A tyrosine on a helix of the target, a bAvd-like domain-containing protein from Anaerolineae, sits beside an aspartate at the edge of a hydrophobic stretch of leucines, phenylalanines and methionines. An 88-residue helical minibinder is modelled against this surface. All structures and binding effects here are computed, and experiments might show something different.

Target sequence: MEESPIFTKTYDLLLWLIPATMKFPKEQRFVLAKRIQDTAFDFQEALLAAGMGMERTQRLQDADVLLRKLQVYIRMSVNLKFITVRQYEHVSKMTVEIGKILGGWRKKAGV

Starting binder: DEDDDDDDDDDEEDEEEEEKRRAIGLIIFLKYLALLFFLLREYRRRNGGDKKKAKKFFKFLKKQAKKRGYANNPAAKRALKEAEKALQ

Modelled complex:
């Protein structure tokens, strides 16, 4: 599987996101933080399924939507001041880089 | 009662932080491995023909276990062994 860069980058994204969201205000850990964590894990699943060729078109579309949802939630997080602007810039670069690789997968698959 | 005092210096605090990161990293690794195992069963049930991609991803996970220091972790070893059997 030559797609190891995207899986490594996704691993690192989750390793950054999960601890960061665990530091959210106590009330938000069961709302926004959990939403981010669940979306990130759903993204991981969709990406792996697509990489293994299982319903590749649908799974690539799912992965794209999930990544875009993550970006919305990360933006909400900085707007609500749960993460700093510097943290936002860091994690945004990670999601953009992953998005570029995912975009390449989608182009090859004709989606 | 021993856990009552956090009276140690910077070294203790750094180790605690590292331990938390390692625990989260292990969870991410185990999640990937659990997903691989689940998807392998889906391939077999759906008569999927491309087991090569699953084997390549398993090799990636073995490399990640070594890179991130999970190769000797008992849960990781069990999960890797189970996945290897499912691939053969």
């Amino acid at each position: 599987m030559e797609e190891s860069p995207i899986f490594t980058k996704t691993y690192d994204l989750l390793l950054w996101l999960i601890p960061a969201t665990m530091k959210f205000p106590k009330e938000q850990r069961f709302v926004l933080a959990k939403r981010i964590q669940d979306t990130a894990f759903d993204f991981q699943e969709a990406l792996l399924a697509a990489g293994m060729g299982m319903e590749r078109t649908q799974r690539l579309q799912d992965a794209d939507v999930l990544l875009r949802k993550l970006q919305v939630y990360i933006r909400m997080s900085v707007n609500l001041k749960f993460i700093t602007v510097r943290q936002y810039e860091h994690v945004s670069k990670m999601t953009v880089e992953i998005g570029k690789i995912l975009g390449g997968w989608r182009k090859k698959a004709g989606v | 009662d021993e856990d009552d005092d956090d009276d140690d210096d910077d070294d203790e605090e750094d180790e605690e932080e590292e331990e938390k990161r390692r625990a989260i990293g292990l969870i991410i690794f185990l999640k990937y491995l659990a997903l691989l195992f689940f998807l392998l069963r889906e391939y077999r049930r759906r008569n999927g023909g491309d087991k090569k991609k699953a084997k390549k991803f398993f090799k990636f996970l073995k490399k990640q276990a070594k890179k991130r220091g999970y190769a000797n972790n008992p849960a990781a070893k069990r999960a890797l062994k189970e996945a290897e059997k499912a691939l053969q």

Each mutant edits the binder and is compared with the baseline, the best design so far.

## Mutant 1

What does Lys56→Gly/Arg68→His do?

Prediction: It ranks lower, and the baseline stays. Originally, Arg68 in the binder's second helix lies against target Tyr11 and forms a salt bridge with Asp12, while Lys56 grazes target Met1. The mutant cannot be placed reliably, so its contacts offer no explanation.

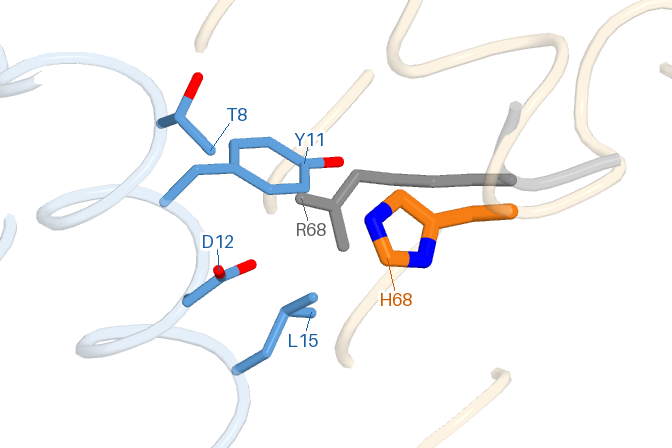
Arg68→His near target Tyr11 and Asp12, with the old side chain gray, the new one orange and target residues blue. Each close-up shows one of several predicted models, with close polar atoms joined by dashes; the description keeps to bonds found in a majority of the models.

## Mutant 2

How does Leu61→Ala fare?

Prediction: It comes out ahead and becomes the baseline. Neither side chain at this second-helix position touches the target consistently. Binder Tyr32 and Leu35 gain contact with target Leu48, while hydrogen bonds to target Phe7 and Tyr11 disappear. The smaller residue may let the helices settle differently.

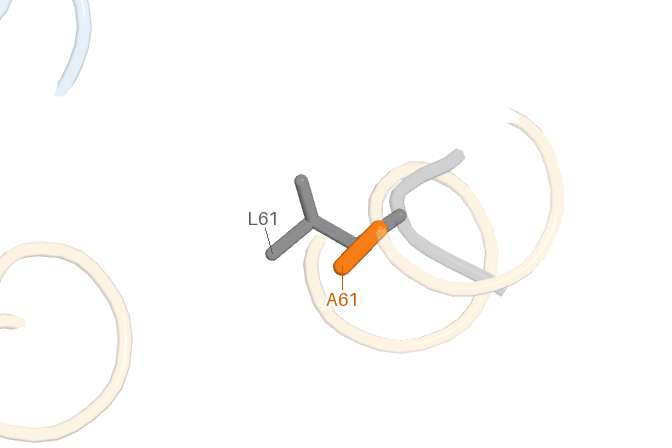
Leu61→Ala, with no target residue near enough to show.

## Mutant 3

What follows from Leu36→Tyr/Phe57→Val?

Prediction: The pair ranks lower and is dropped. Tyr36, in the first helix, meets target Met52 more fully than leucine does. However, Phe57 in the second helix covers target Phe7, Leu48, Gly51 and Met52, whereas valine only brushes Met52. Losing that coverage plausibly outweighs the gain.

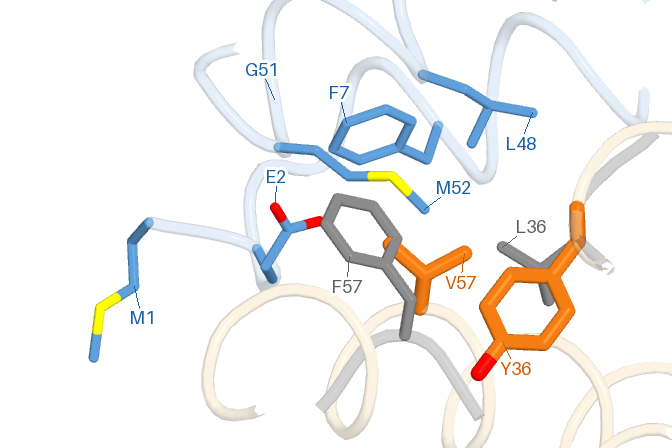
Leu36→Tyr/Phe57→Val near target Phe7, Leu48 and Met52.

## Mutant 4

What happens with Tyr32→Arg/Leu39→Met?

Prediction: It falls far behind and is discarded. In the baseline's first helix, Tyr32 rests on target Tyr11 and Leu48, and Leu39 on Leu48, Ala49, Met52 and Met54. No dependable binding arrangement emerges for the mutant. Arginine's charge may suit this oily surface poorly, though the edits are not separated.

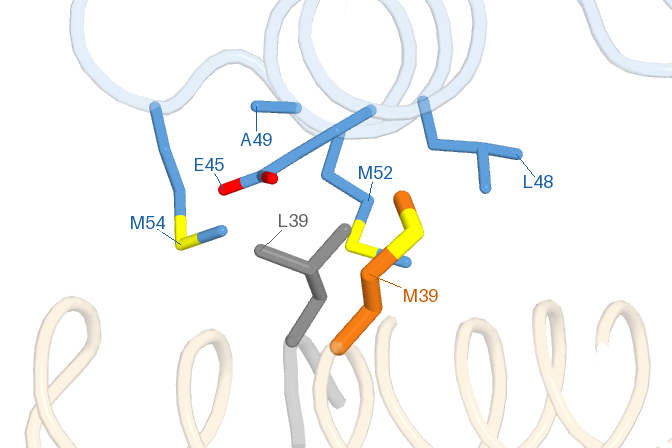
Leu39→Met, overlaid on the earlier design's pose, near target Leu48, Met52 and Met54.

## Mutant 5

Where does Lys31→Arg/Gly49→Pro rank?

Prediction: It ranks higher, and both edits carry forward. Arg31, in the first helix, leans on target Phe41 as lysine does. Loop position 49 makes no lasting target contact either way. Arginine's flat end may suit the aromatic ring, or proline may stiffen the loop, but the contacts reveal no gain.

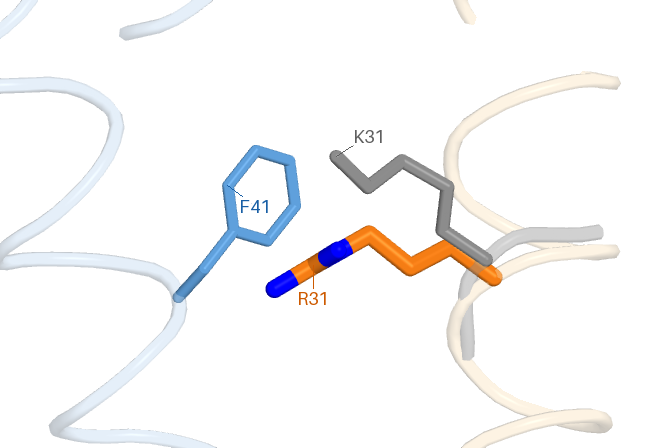
Lys31→Arg beside target Phe41.

## Mutant 6

What comes of Phe29→Met/Gln64→Glu?

Prediction: This pair comes out ahead, giving a new baseline. In the first helix, flexible Met29 settles against target Tyr11, which phenylalanine only skims. In the second, Glu64 hydrogen-bonds to target Thr8, where glutamine has no regular partner. Either edit could account for the improvement.

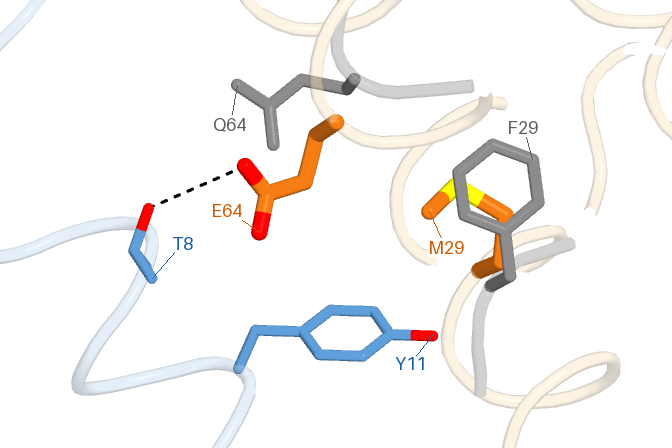
Phe29→Met/Gln64→Glu near target Thr8 and Tyr11.

## Mutant 7

How does Arg68→Lys compare?

Prediction: It ranks lower, so arginine stays. Lysine keeps both the contact with target Tyr11 and the salt bridge to Asp12, although binder Phe57 loses target Phe7 and Leu48. Positive charge alone seems insufficient, and arginine's broad guanidinium group may hold the helix in a better position.

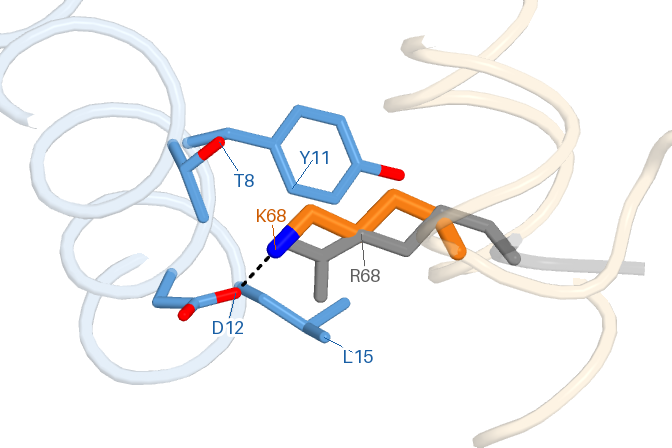
Arg68→Lys near target Tyr11 and Asp12.

## Mutant 8

What is the effect of Phe57→His?

Prediction: It ranks far lower and is set aside. Histidine retains target Phe7 and Leu48 but gives up Glu2, Gly51 and Met52. Binder Arg46 also loses its salt bridge to target Glu55. Like the valine result, this suggests that the patch needs a large, nonpolar side chain.

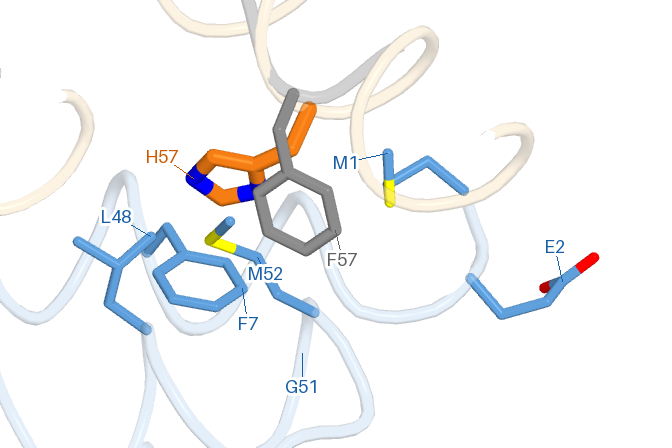
Phe57→His near target Phe7, Leu48, Gly51 and Met52.

## Mutant 9

How does Leu39→Phe/Lys56→Arg turn out?

Prediction: It comes out behind, leaving the baseline unchanged. Phe39 keeps leucine's partners and adds target Glu45, while position 56 trades contact with target Glu2 for a salt bridge to Glu3. Yet binder Leu35 loses target Leu48, and binder Glu42 loses Met54. The bulkier ring may displace its neighbours, though either edit could be responsible.

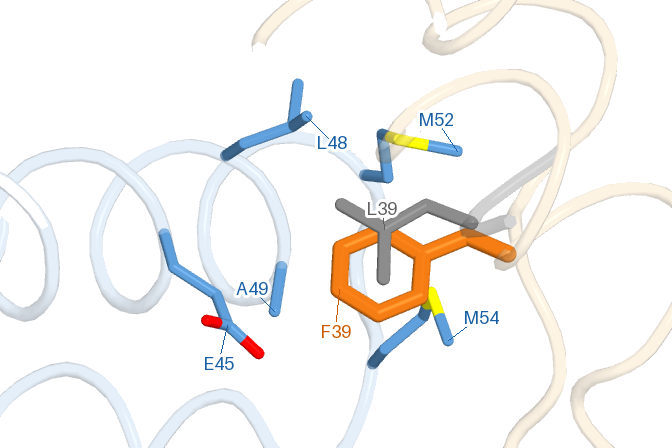
Leu39→Phe near target Glu45, Leu48, Met52 and Met54.

## Mutant 10

What does Tyr43→Phe bring?

Prediction: The mutant ranks much lower, and tyrosine remains. This first-helix ring still touches target Met52 and adds Met54, so its contacts do not explain the drop. The missing hydroxyl may matter: it can bond to the target's backbone here, as the starting design suggests, although the baseline shows no such bond.

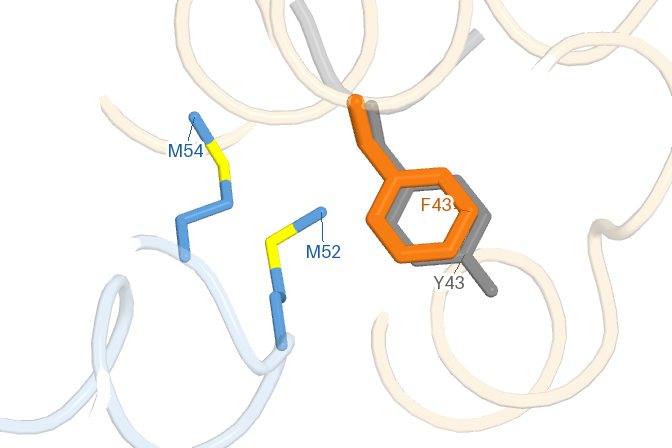
Tyr43→Phe beside target Met52 and Met54.

## Mutant 11

Where does Glu82→Arg land?

Prediction: It ranks higher and takes over as the baseline. Position 82, in the third helix, has no persistent target contact before or after. The charge reversal might act through the binder's fold or overall charge, but the interface gives no explanation.

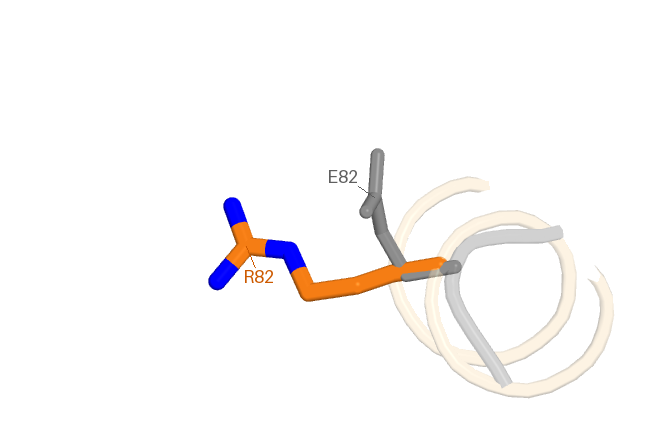
Glu82→Arg, with no target residue close enough to draw.

## Mutant 12

What results from Leu35→Val/Arg68→His?

Prediction: It comes out far behind and is not kept. Val35, in the first helix, preserves leucine's contacts with target Glu45 and Leu48. His68 stays against target Tyr11 but loses the Asp12 salt bridge, and binder Glu64 no longer bonds to target Thr8. These polar losses are the likelier cause.

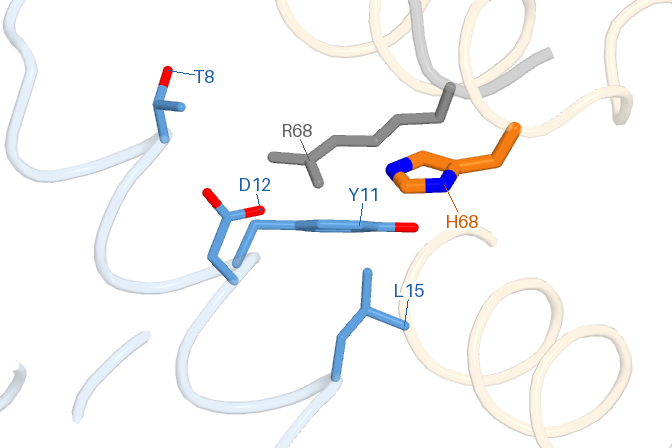
Arg68→His near target Thr8, Tyr11 and Asp12.

## Mutant 13

What about Arg68→His alone?

Prediction: It ranks far lower, so the baseline holds. Contact with target Tyr11 again survives while the Asp12 salt bridge disappears, probably because histidine is shorter and mostly neutral. This edit is enough for a large drop without any change at Leu35.

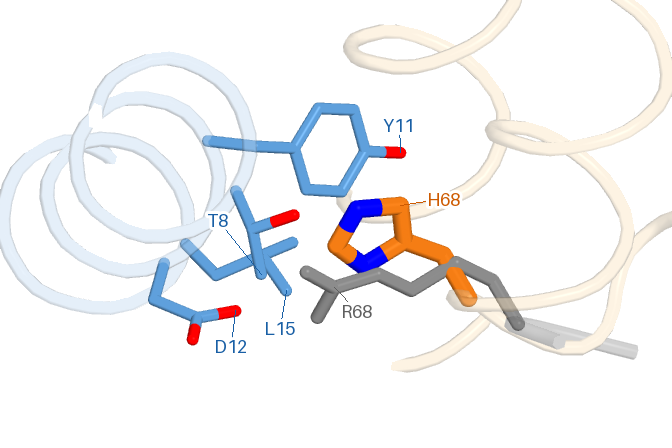
Arg68→His on its own, near target Tyr11 and Asp12.

## Mutant 14

What does Asp7→Pro do?

Prediction: It ranks about level and is not adopted. Neither residue engages the target consistently from the binder's acidic opening stretch. Proline often disrupts helices, but may be tolerated this near the chain's start.

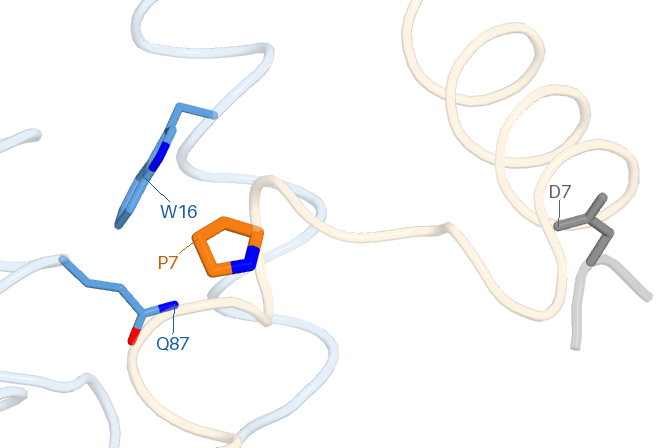
Asp7→Pro, with the old binder overlaid on the new pose, near target Trp16 and Gln87.

## Mutant 15

How does Tyr32→Met/Leu39→Lys fare?

Prediction: The pair comes out behind and is dropped. Tyr32 sits against target Leu48, whereas methionine only grazes Tyr11, Gln44 and Leu48. Lys39 keeps target Met52 and Met54 and forms a salt bridge with Glu45, but loses Leu48 and Ala49 and approaches the positively charged Arg59. Weaker coverage of Leu48 may contribute.

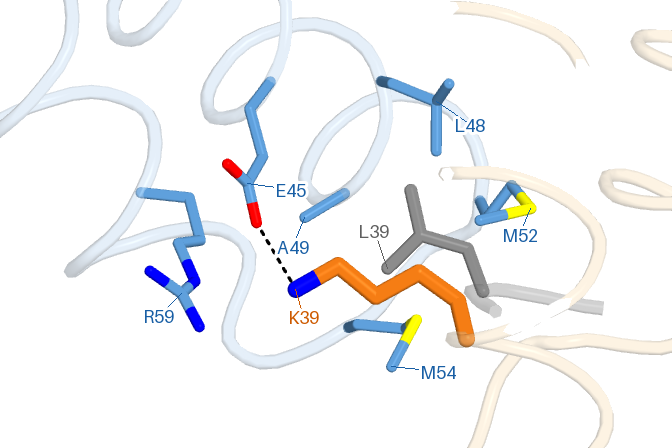
Leu39→Lys near target Glu45, Leu48, Met52 and Arg59.

## Mutant 16

What about Tyr32→Met alone?

Prediction: It ranks far lower, and tyrosine is retained. Methionine again makes only glancing contacts, and binder Phe57 loses target Gly51 and Met52. The rigid ring probably fills this space better. Since the preceding pair suffers less, Lys39 may partly compensate in that setting.

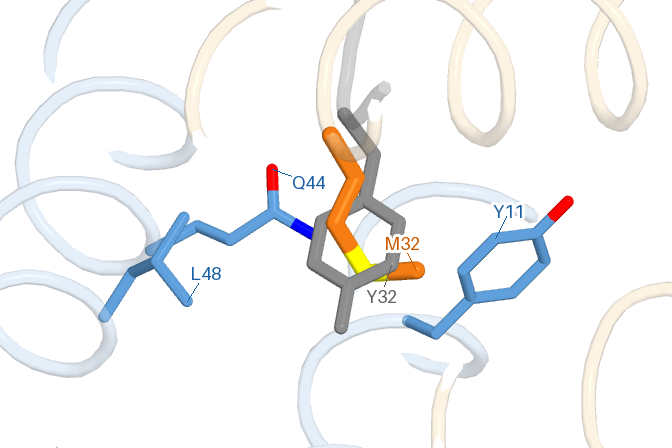
Tyr32→Met near target Tyr11, Gln44 and Leu48.

## What the target wants

The best design carries Phe29→Met/Lys31→Arg/Gly49→Pro/Leu61→Ala/Gln64→Glu/Glu82→Arg. It ranks far higher than the start, with a confidently predicted interface.

Final binder: DEDDDDDDDDDEEDEEEEEKRRAIGLIIMLRYLALLFFLLREYRRRNGPDKKKAKKFFKFAKKEAKKRGYANNPAAKRALKRAEKALQ

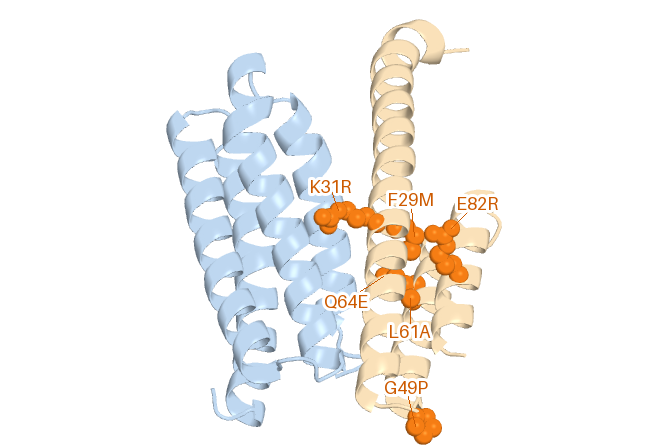
The final complex, with the target pale blue, the binder pale orange and side chains that differ from the start as orange spheres.

The predictions favor a hydrophobic centre with polar contacts at its edges. Binder Tyr32, Leu35, Leu36, Leu39 and Phe57 surround target Leu48, while Ile28 and Met29 meet target Tyr11. The clearest preferences are tyrosine at binder positions 32 and 43, phenylalanine at 57, and arginine at 68, facing target Tyr11 and Asp12.

Met29 with Glu64, and Arg31 with Pro49, are supported only as pairs, and Leu39 is never replaced alone. Ala61 and Arg82 help without steady target contact.

The predictions argue against removing the ring at 32, the hydroxyl at 43 or the nonpolar bulk at 57, and against lysine or histidine at 68. Even a similar side chain that keeps the old contacts can lower the rank.